Mutating a nanobody against a dinitrogenase iron-molybdenum cofactor biosynthesis protein

The starting design was a 122-residue nanobody set against a dinitrogenase iron-molybdenum cofactor biosynthesis protein from Desulfovibrionaceae, possibly a single domain of it. Every structure and every effect on binding described here was computed, not measured. Residues are numbered sequentially along each chain, without an antibody scheme.

Target: MQQRILIPILDNEIAPRFDLATDVLIISLVWVDGKIVDREDKVVVLDHPSPEAVCRLVIVHTVNTVICGGIEGEYYDFLVWKGAEVIDDVVGSTADAMSVLLAGELESGMILQRGDSW

Starting nanobody: QVQLQESGGGSVQPGGSLTLSCAASGYTSGLFLMGWFRQAPGKENEGVAAITLRNGRLTYADSVKGRFTISRDNAKDTVYLRMNSLKPEDTAIYYCASKGPFLSGLPNGWYWGQGTQVTVSS

The predicted pose of the binder on its target:
Amino acid sequence: MQQRILIPILDNEIAPRFDLATDVLIISLVWVDGKIVDREDKVVVLDHPSPEAVCRLVIVHTVNTVICGGIEGEYYDFLVWKGAEVIDDVVGSTADAMSVLLAGELESGMILQRGDSW
Amino acid sequence: QVQLQESGGGSVQPGGSLTLSCAASGYTSGLFLMGWFRQAPGKENEGVAAITLRNGRLTYADSVKGRFTISRDNAKDTVYLRMNSLKPEDTAIYYCASKGPFLSGLPNGWYWGQGTQVTVSS
Repeated sequence: MQQRILIPILDNEIAPRFDLATDVLIISLVWVDGKIVDREDKVVVLDHPSPEAVCRLVIVHTVNTVICGGIEGEYYDFLVWKGAEVIDDVVGSTADAMSVLLAGELESGMILQRGDSW
Repeated sequence: QVQLQESGGGSVQPGGSLTLSCAASGYTSGLFLMGWFRQAPGKENEGVAAITLRNGRLTYADSVKGRFTISRDNAKDTVYLRMNSLKPEDTAIYYCASKGPFLSGLPNGWYWGQGTQVTVSS
């Protein structure tokens, strides 16, 4: 069974603004007997910032969870109505966000610790 | 599996109030969203109100803001939709809906109730 997480990014960080991101990380997890047995990461690059295109990716890829920075209420509500869990206002690296998410601890508004001068 | 059982529908005059309830049963611990959708005759299904269970954030359709209130009783796995100041355009079949994440072996997808009719007639 597959689970998909979508994260608008800037380099290795969660993009501060959902509406300004051009790189979109999509993480596909394969679950067997309650355990993750495979992971595939894909980056989709948009020609220009387009929150509408990001929302379309959520639908097309059957995304379960969106992790993002700031997001306008219109897009937040749209994603919720399409059945995505939106964890917004997160600051930090995508690696830290995924680690905290898989531990069941990621919440909107978190500032995640980095392993360096953060 | 998750089963959703709705109650509280009926007929009221404009300006009246109704409270809908939805009891969830089965394997409910992994649900991340519970809420209400409605379908009026000749219209598409639309979201009405939802609770994101992880953080308690409430989402409302613009057409019901200030009139409808969603709430949850965690002890009973029940959500409520208090509908005040009802208008004829609120006439619809109201569906309870829930969604679970694909973690811990829970089925990924929407669970739907059978629907309950709300009729607001002058």

The nanobody sat across a target helix and the neighbouring strands. Its framework F37 and CDR2 residues A50 and T59 gathered around the target's W81, with T59 also touching D77. In CDR1, F32 lay against the target's E85 and L33 against V80. From CDR2, R54 formed a salt bridge with E85 and a hydrogen bond to the L106 backbone, while R57 rested on Y76 and paired with D88. In CDR3, K99 and W110 covered the target's G83, F102 met Q3, L103 met W31, and N108 hydrogen-bonded to N64.

With S to L at position 104, in CDR3, predicted binding held about steady. Neither side chain made a lasting contact with the target, so the extra hydrophobic surface had nothing to bury itself against. The binder's N108 lost its hydrogen bond to the target's N64 at no evident cost. The serine was kept.

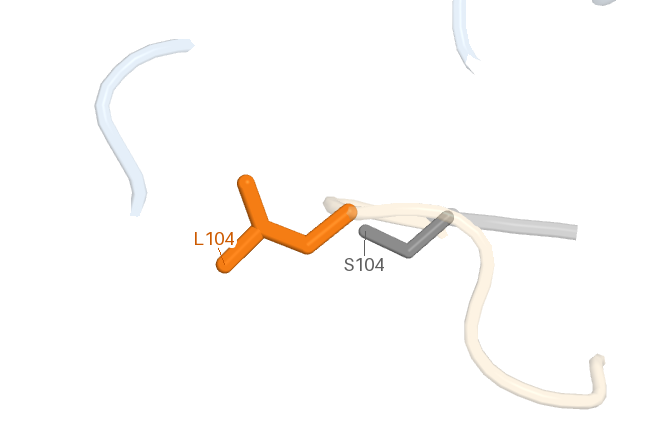
S to L at binder position 104, with the old side chain gray and the new one orange; target residues, blue in these close-ups, are too distant to appear here. The close-ups each come from a single predicted structure, whose polar contacts are dashed; some don't hold up in repeat predictions, and the text doesn't count them.

When L to K at position 33 was made, the nanobody was predicted to bind far worse. This CDR1 leucine had rested on V80 of the target helix, and with lysine the complex could not be modelled reliably. A charge beside a valine would pay for shedding water and gain no partner, a plausible cause. The leucine stayed.

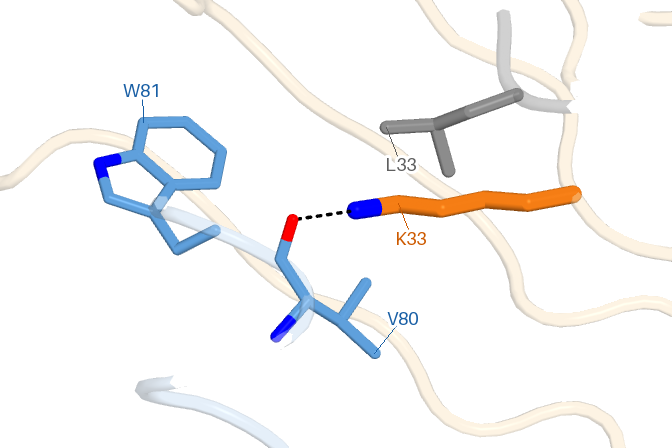
L to K at binder position 33, with the target's V80 and W81.

The verdict on P to S at position 101, in CDR3, was greatly improved predicted binding. The proline had no steady contact and the serine only grazed the target's E85, but things changed around it. The backbone of the binder's F102 gained a hydrogen bond to E85, and T59 gained one to D77. R54 left E85 and the L106 backbone for a salt bridge with E107. Removing the proline ring probably let the loop settle against the target's strand. This mutant became the best design so far.

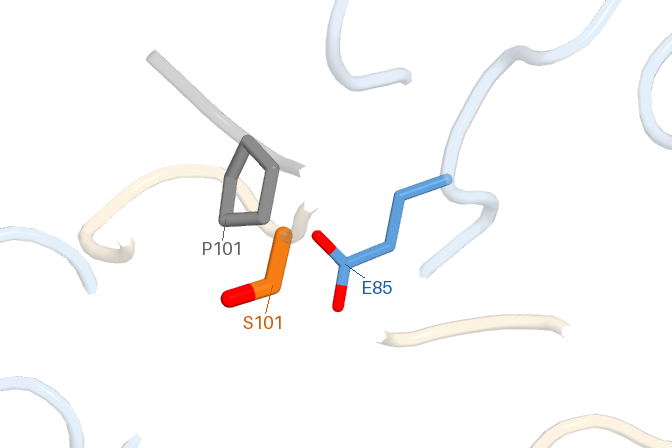
P to S at binder position 101, with the target's E85.

Following F to N at position 32, in CDR1, the complex was predicted to be less stable. The phenylalanine had lain over the target's A84 and E85. Asparagine still touched E85 and hydrogen-bonded to it, and the binder's T59 picked up V80, but the A84 contact went. A new polar bond apparently could not replace the broad ring, and the mutation was dropped.

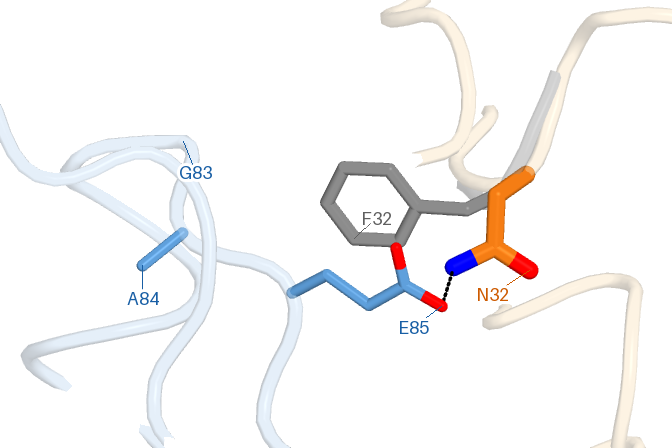
F to N at binder position 32, with the target's G83, A84 and E85.

Predicted affinity after F to L at position 32 was sharply reduced. Where the ring had covered the target's A84 and E85, leucine gave no dependable docking at all. Hydrophobicity alone was evidently not enough, and a branched side chain may fit this stretch less well than a flat one. F32 remained.

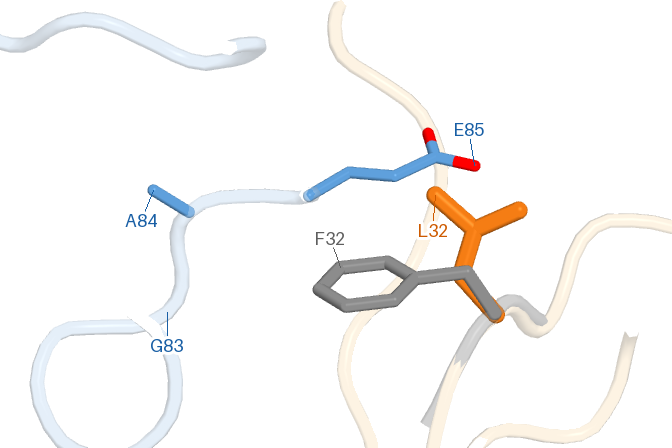
F to L at binder position 32, with the mutant laid onto the earlier pose beside the target's G83, A84 and E85.

The next mutant carried S to V at position 101, and modelled binding was greatly diminished by it. Valine grazed the target's E85 just as serine had, but the adjacent binder F102 lost I5, L29 and its backbone bond to E85, touching M1 instead. A new bond from K99 to the target's G83 backbone did not compensate. The branched side chain seems to have disturbed the loop and unseated F102, so serine was retained.

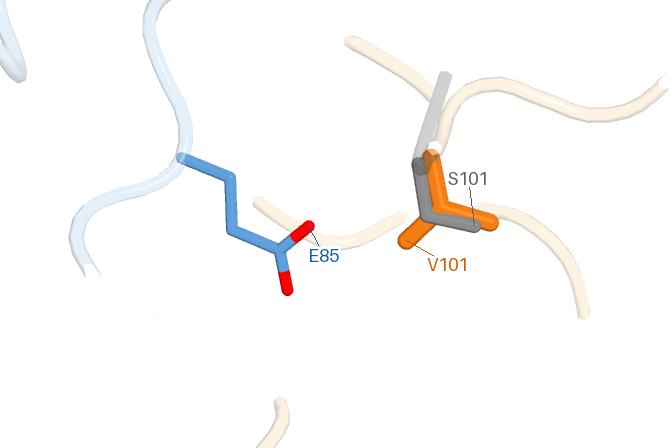
S to V at binder position 101, with the target's E85.

With R to L at position 57, in CDR2, predicted binding weakened. Arginine had stretched along the target's Y76 and formed a salt bridge with D88. The shorter, neutral leucine made no bridge and hardly reached the tyrosine. Either loss could have mattered, and this mutant did not separate them. R57 stayed.

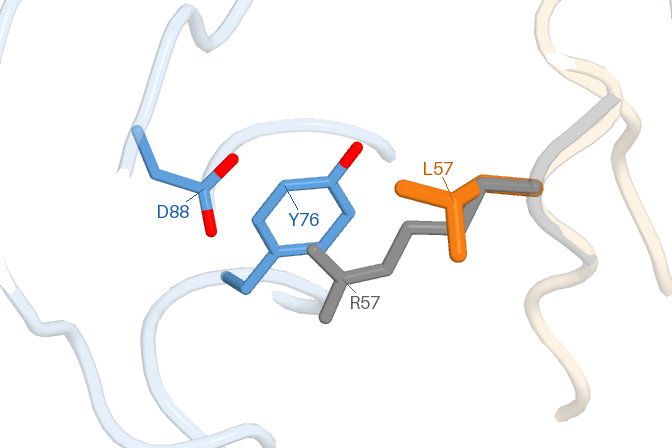
R to L at binder position 57, with the target's Y76 and D88.

When R to K at position 54 was made, the nanobody was expected to bind about equally well. Lysine reproduced both the packing and the salt bridge that this CDR2 arginine made with the target's loop residue E107, suggesting that either long, positive side chain would serve. The binder's N108 again let go of N64. The arginine was kept.

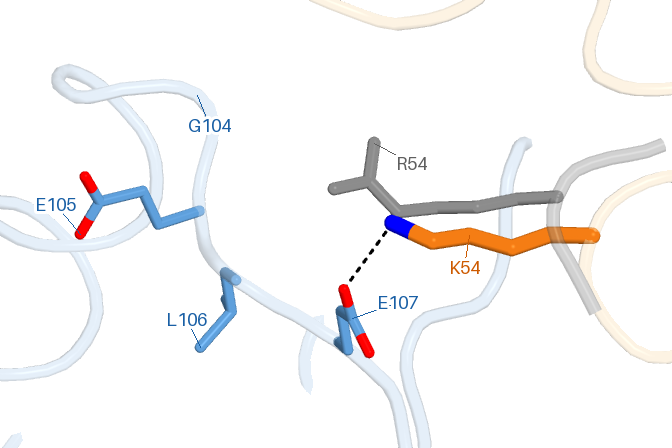
R to K at binder position 54, with the target's G104, E105, L106 and E107.

The verdict on T to W at position 59, in CDR2, was much reduced predicted binding. Like threonine, tryptophan hydrogen-bonded to the target's D77 and lay against D77 and W81, so the contacts did not explain the drop. The indole may simply have been too bulky so near the helix. It was not carried forward.

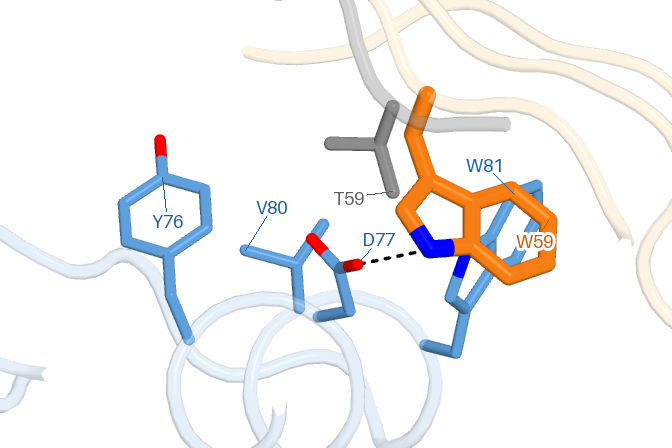
T to W at binder position 59, with the target's Y76, D77, V80 and W81.

Following T to Y at position 59, the modelled complex was far less stable. Tyrosine spread over the target's Y76, D77, V80 and W81 but gave up the hydrogen bond to D77, while the binder's F32 and K99 made new contacts with G83. Touching more residues did not help. Since tryptophan had kept that bond and also fared badly, size was the likelier shared problem. T59 stayed.

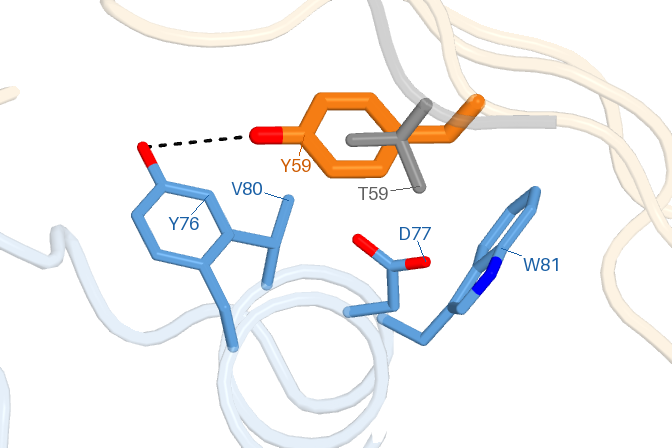
T to Y at binder position 59, with the target's Y76, D77, V80 and W81.

Predicted affinity after T to I at position 52, in CDR2, was improved. Threonine had brushed the target's Y76, and isoleucine brushed both Y76 and V80, while the binder's L33 came away from V80. Such light contacts explain the gain only in part, but replacing a hydroxyl with hydrocarbon would suit this nonpolar patch of the helix. The mutant, now carrying S101 and I52, became the best design so far.

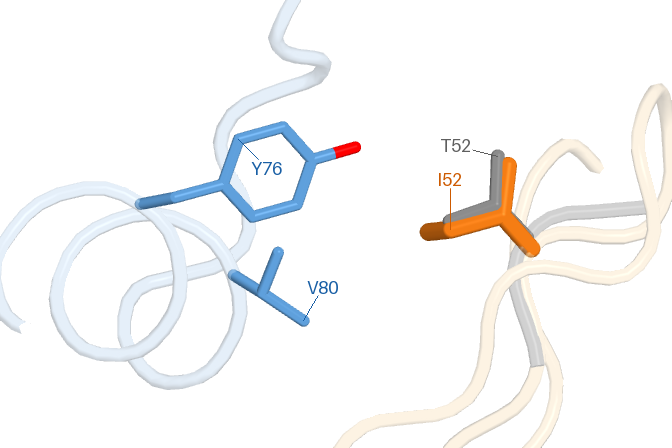
T to I at binder position 52, with the target's Y76 and V80.

The next mutation was L to Q at position 103, in CDR3, and computed binding was diminished by it. Leucine had leaned on the target's W31, whereas glutamine lay against G104 in a target loop. Trading hydrophobic contact with an indole for a polar side chain beside a glycine probably accounted for the loss. L103 was retained.

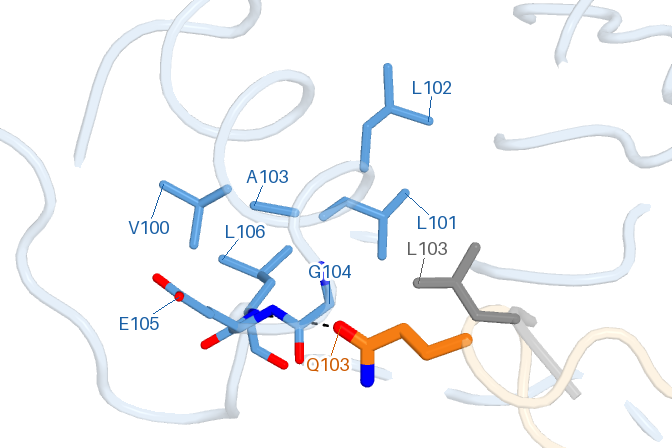
L to Q at binder position 103, with target residues V100 through L106.

With F to H at position 32, predicted binding weakened greatly. Histidine touched and hydrogen-bonded to the target's E85 but lost A84, and the whole nanobody shifted. Its L33 moved onto V80 and W81 and its I52 onto D77, while F37 left W81 and R54 lost E107. A smaller, polar ring apparently could not hold the original pose, and the mutation was set aside.

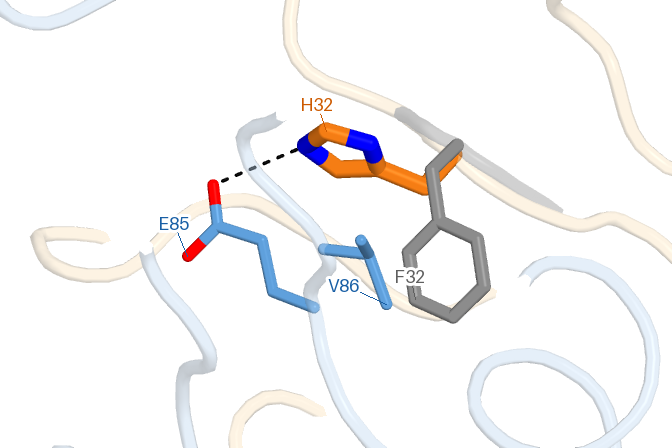
F to H at binder position 32, with the old binder laid onto the new pose beside the target's E85 and V86.

When S to E at position 101 was made, the nanobody was predicted to bind far worse. Serine had lightly touched the target's Q3 and E85, and glutamate put a negative charge next to that same E85. The binder's F102 lost I5, L29 and its backbone bond to Q3, moving to M1, Q2 and N64. Repulsion may have contributed, though neutral valine had displaced F102 too. Serine stayed.

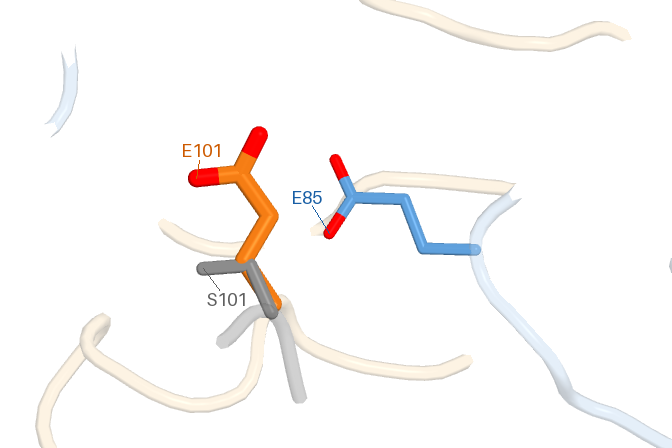
S to E at binder position 101, with the target's E85.

The verdict on F to Y at position 32 was reduced predicted binding. Tyrosine stayed against the target's E85 and hydrogen-bonded to the V86 backbone, and the binder's L103 gained the target's L102. The A84 contact was lost, however, perhaps because satisfying the hydroxyl drew the ring away. Phenylalanine was kept.

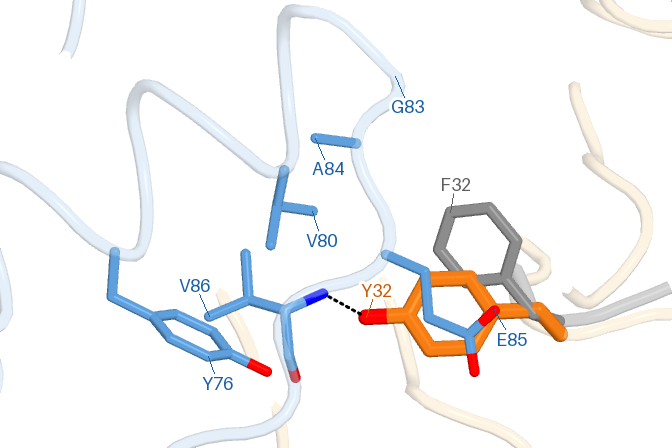
F to Y at binder position 32, with the target's Y76, V80, G83, A84, E85 and V86.

Following R to Y at position 57, the modelled complex was about equally stable. In the best design so far, arginine rested on the target's Y76 with no steady bridge to D88. Tyrosine preserved that packing, and also touched and hydrogen-bonded to D77. Taken with the leucine mutant, this suggested that covering Y76 mattered more than charge. R57 remained.

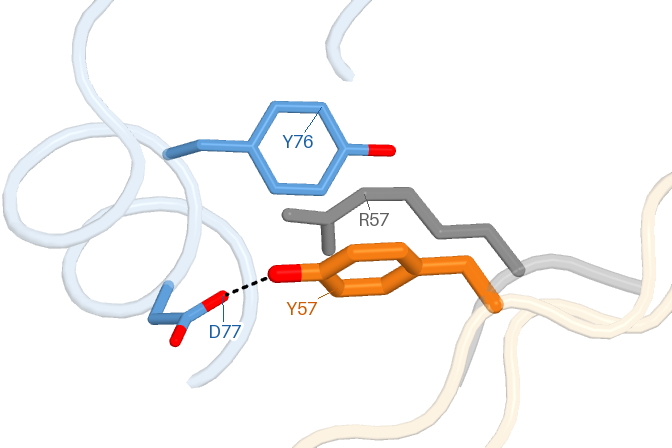
R to Y at binder position 57, with the target's Y76 and D77.

Predicted affinity after S to Y at position 101 was much reduced. Tyrosine pressed against the target's E85, which serine had only grazed. The binder's F102 once more lost I5 and L29, along with its backbone bond to Q3, and went to Q2 and N64. Branched, acidic and aromatic residues had all dislodged it, pointing to a lack of room at 101. Serine was retained.

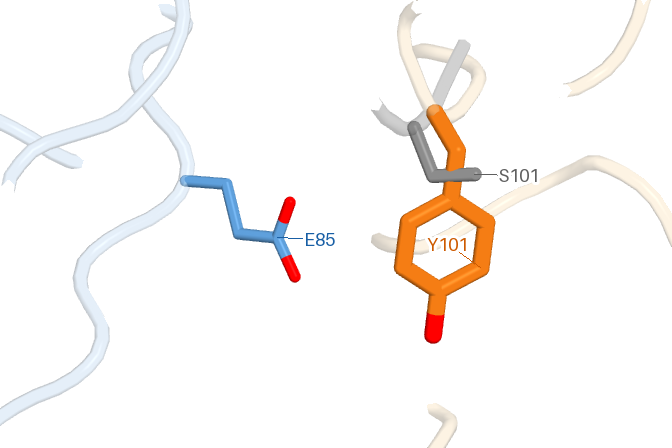
S to Y at binder position 101, with the target's E85.

The next mutant had F to W at position 32, and predicted binding was essentially unaffected. Tryptophan kept the target's A84 and E85 and extended to V80 and G83. The binder's L103 gained the target's L102, and N108 gained M1. A large, mostly nonpolar ring that still covered A84 seemed sufficient, and the additional contacts brought no clear benefit. F32 stayed.

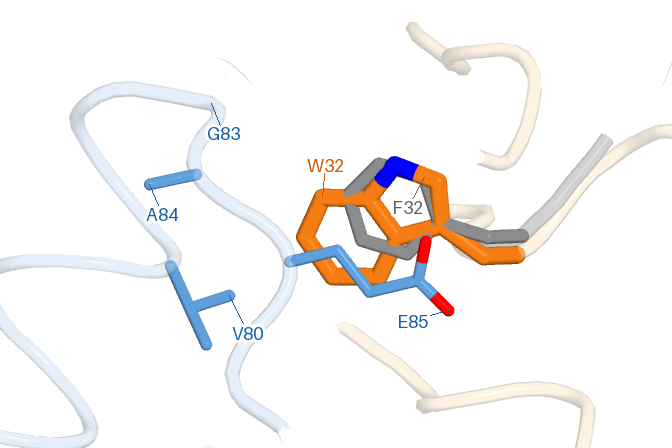
F to W at binder position 32, with the target's V80, G83, A84 and E85.

With F to K at position 32, predicted binding weakened drastically. The ring's packing on the target's A84 and E85 gave way to a complex with no trustworthy arrangement. Lysine might in principle have paired with E85, but a flexible, charged chain apparently could not stand in for the aromatic face. It was not adopted.

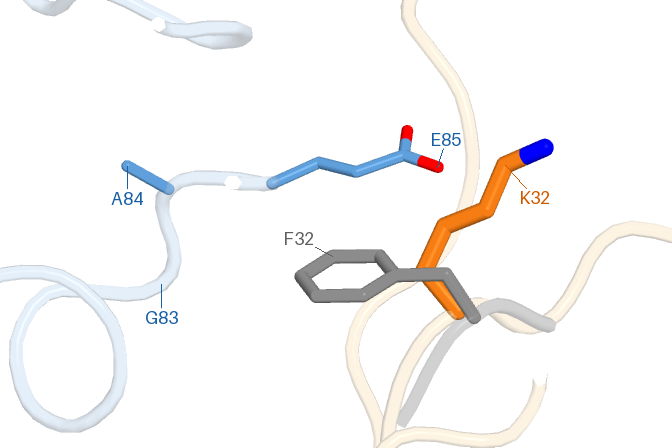
F to K at binder position 32, with the mutant laid onto the earlier pose beside the target's G83, A84 and E85.

The best design overall carried two mutations, P to S at position 101 and T to I at position 52. It was predicted to bind far better than the start, with a confidently modelled interface.

Final nanobody: QVQLQESGGGSVQPGGSLTLSCAASGYTSGLFLMGWFRQAPGKENEGVAAIILRNGRLTYADSVKGRFTISRDNAKDTVYLRMNSLKPEDTAIYYCASKGSFLSGLPNGWYWGQGTQVTVSS

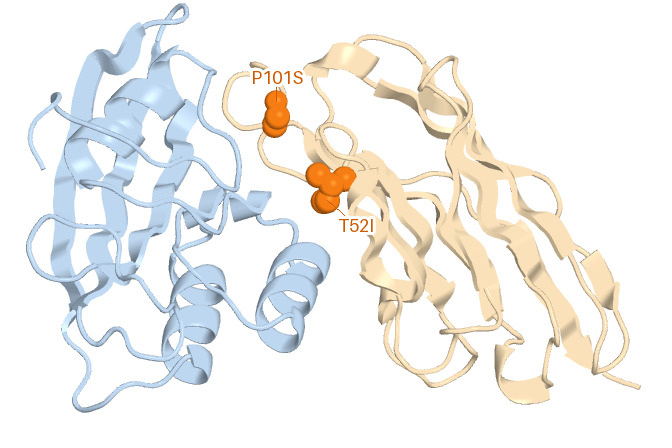
The whole final complex, with the target pale blue, the binder pale orange and the side chains that differ from the start as orange spheres.

Against this target, the predictions favored a CDR3 that seated F102 among the target's Q3, I5, L29, W31, L101 and L102, with its backbone bonded to Q3 and E85. That went with a small serine at binder position 101, where proline, valine, glutamate and tyrosine all did much worse, and with a hydrophobic leucine at 103 against the target's W31. Position 32 called for phenylalanine or tryptophan over A84 and E85, and none of the hydrogen bonds offered there made up for losing A84.

Along the target helix, the models preferred a compact threonine at binder position 59 beside D77 and W81, a nonpolar isoleucine at 52, and arginine or tyrosine at 57 to cover Y76. Arginine or lysine at 54 suited the target's E107. The binder's F37 and A50 on W81, K99 and W110 on G83, and N108 on Q2 and N64 completed the interface, but were never varied. The predictions argued against large rings at 59, lysine at 32 or 33, leucine at 32 or 57, glutamine at 103, and anything at 101 that pushed F102 out of its pocket.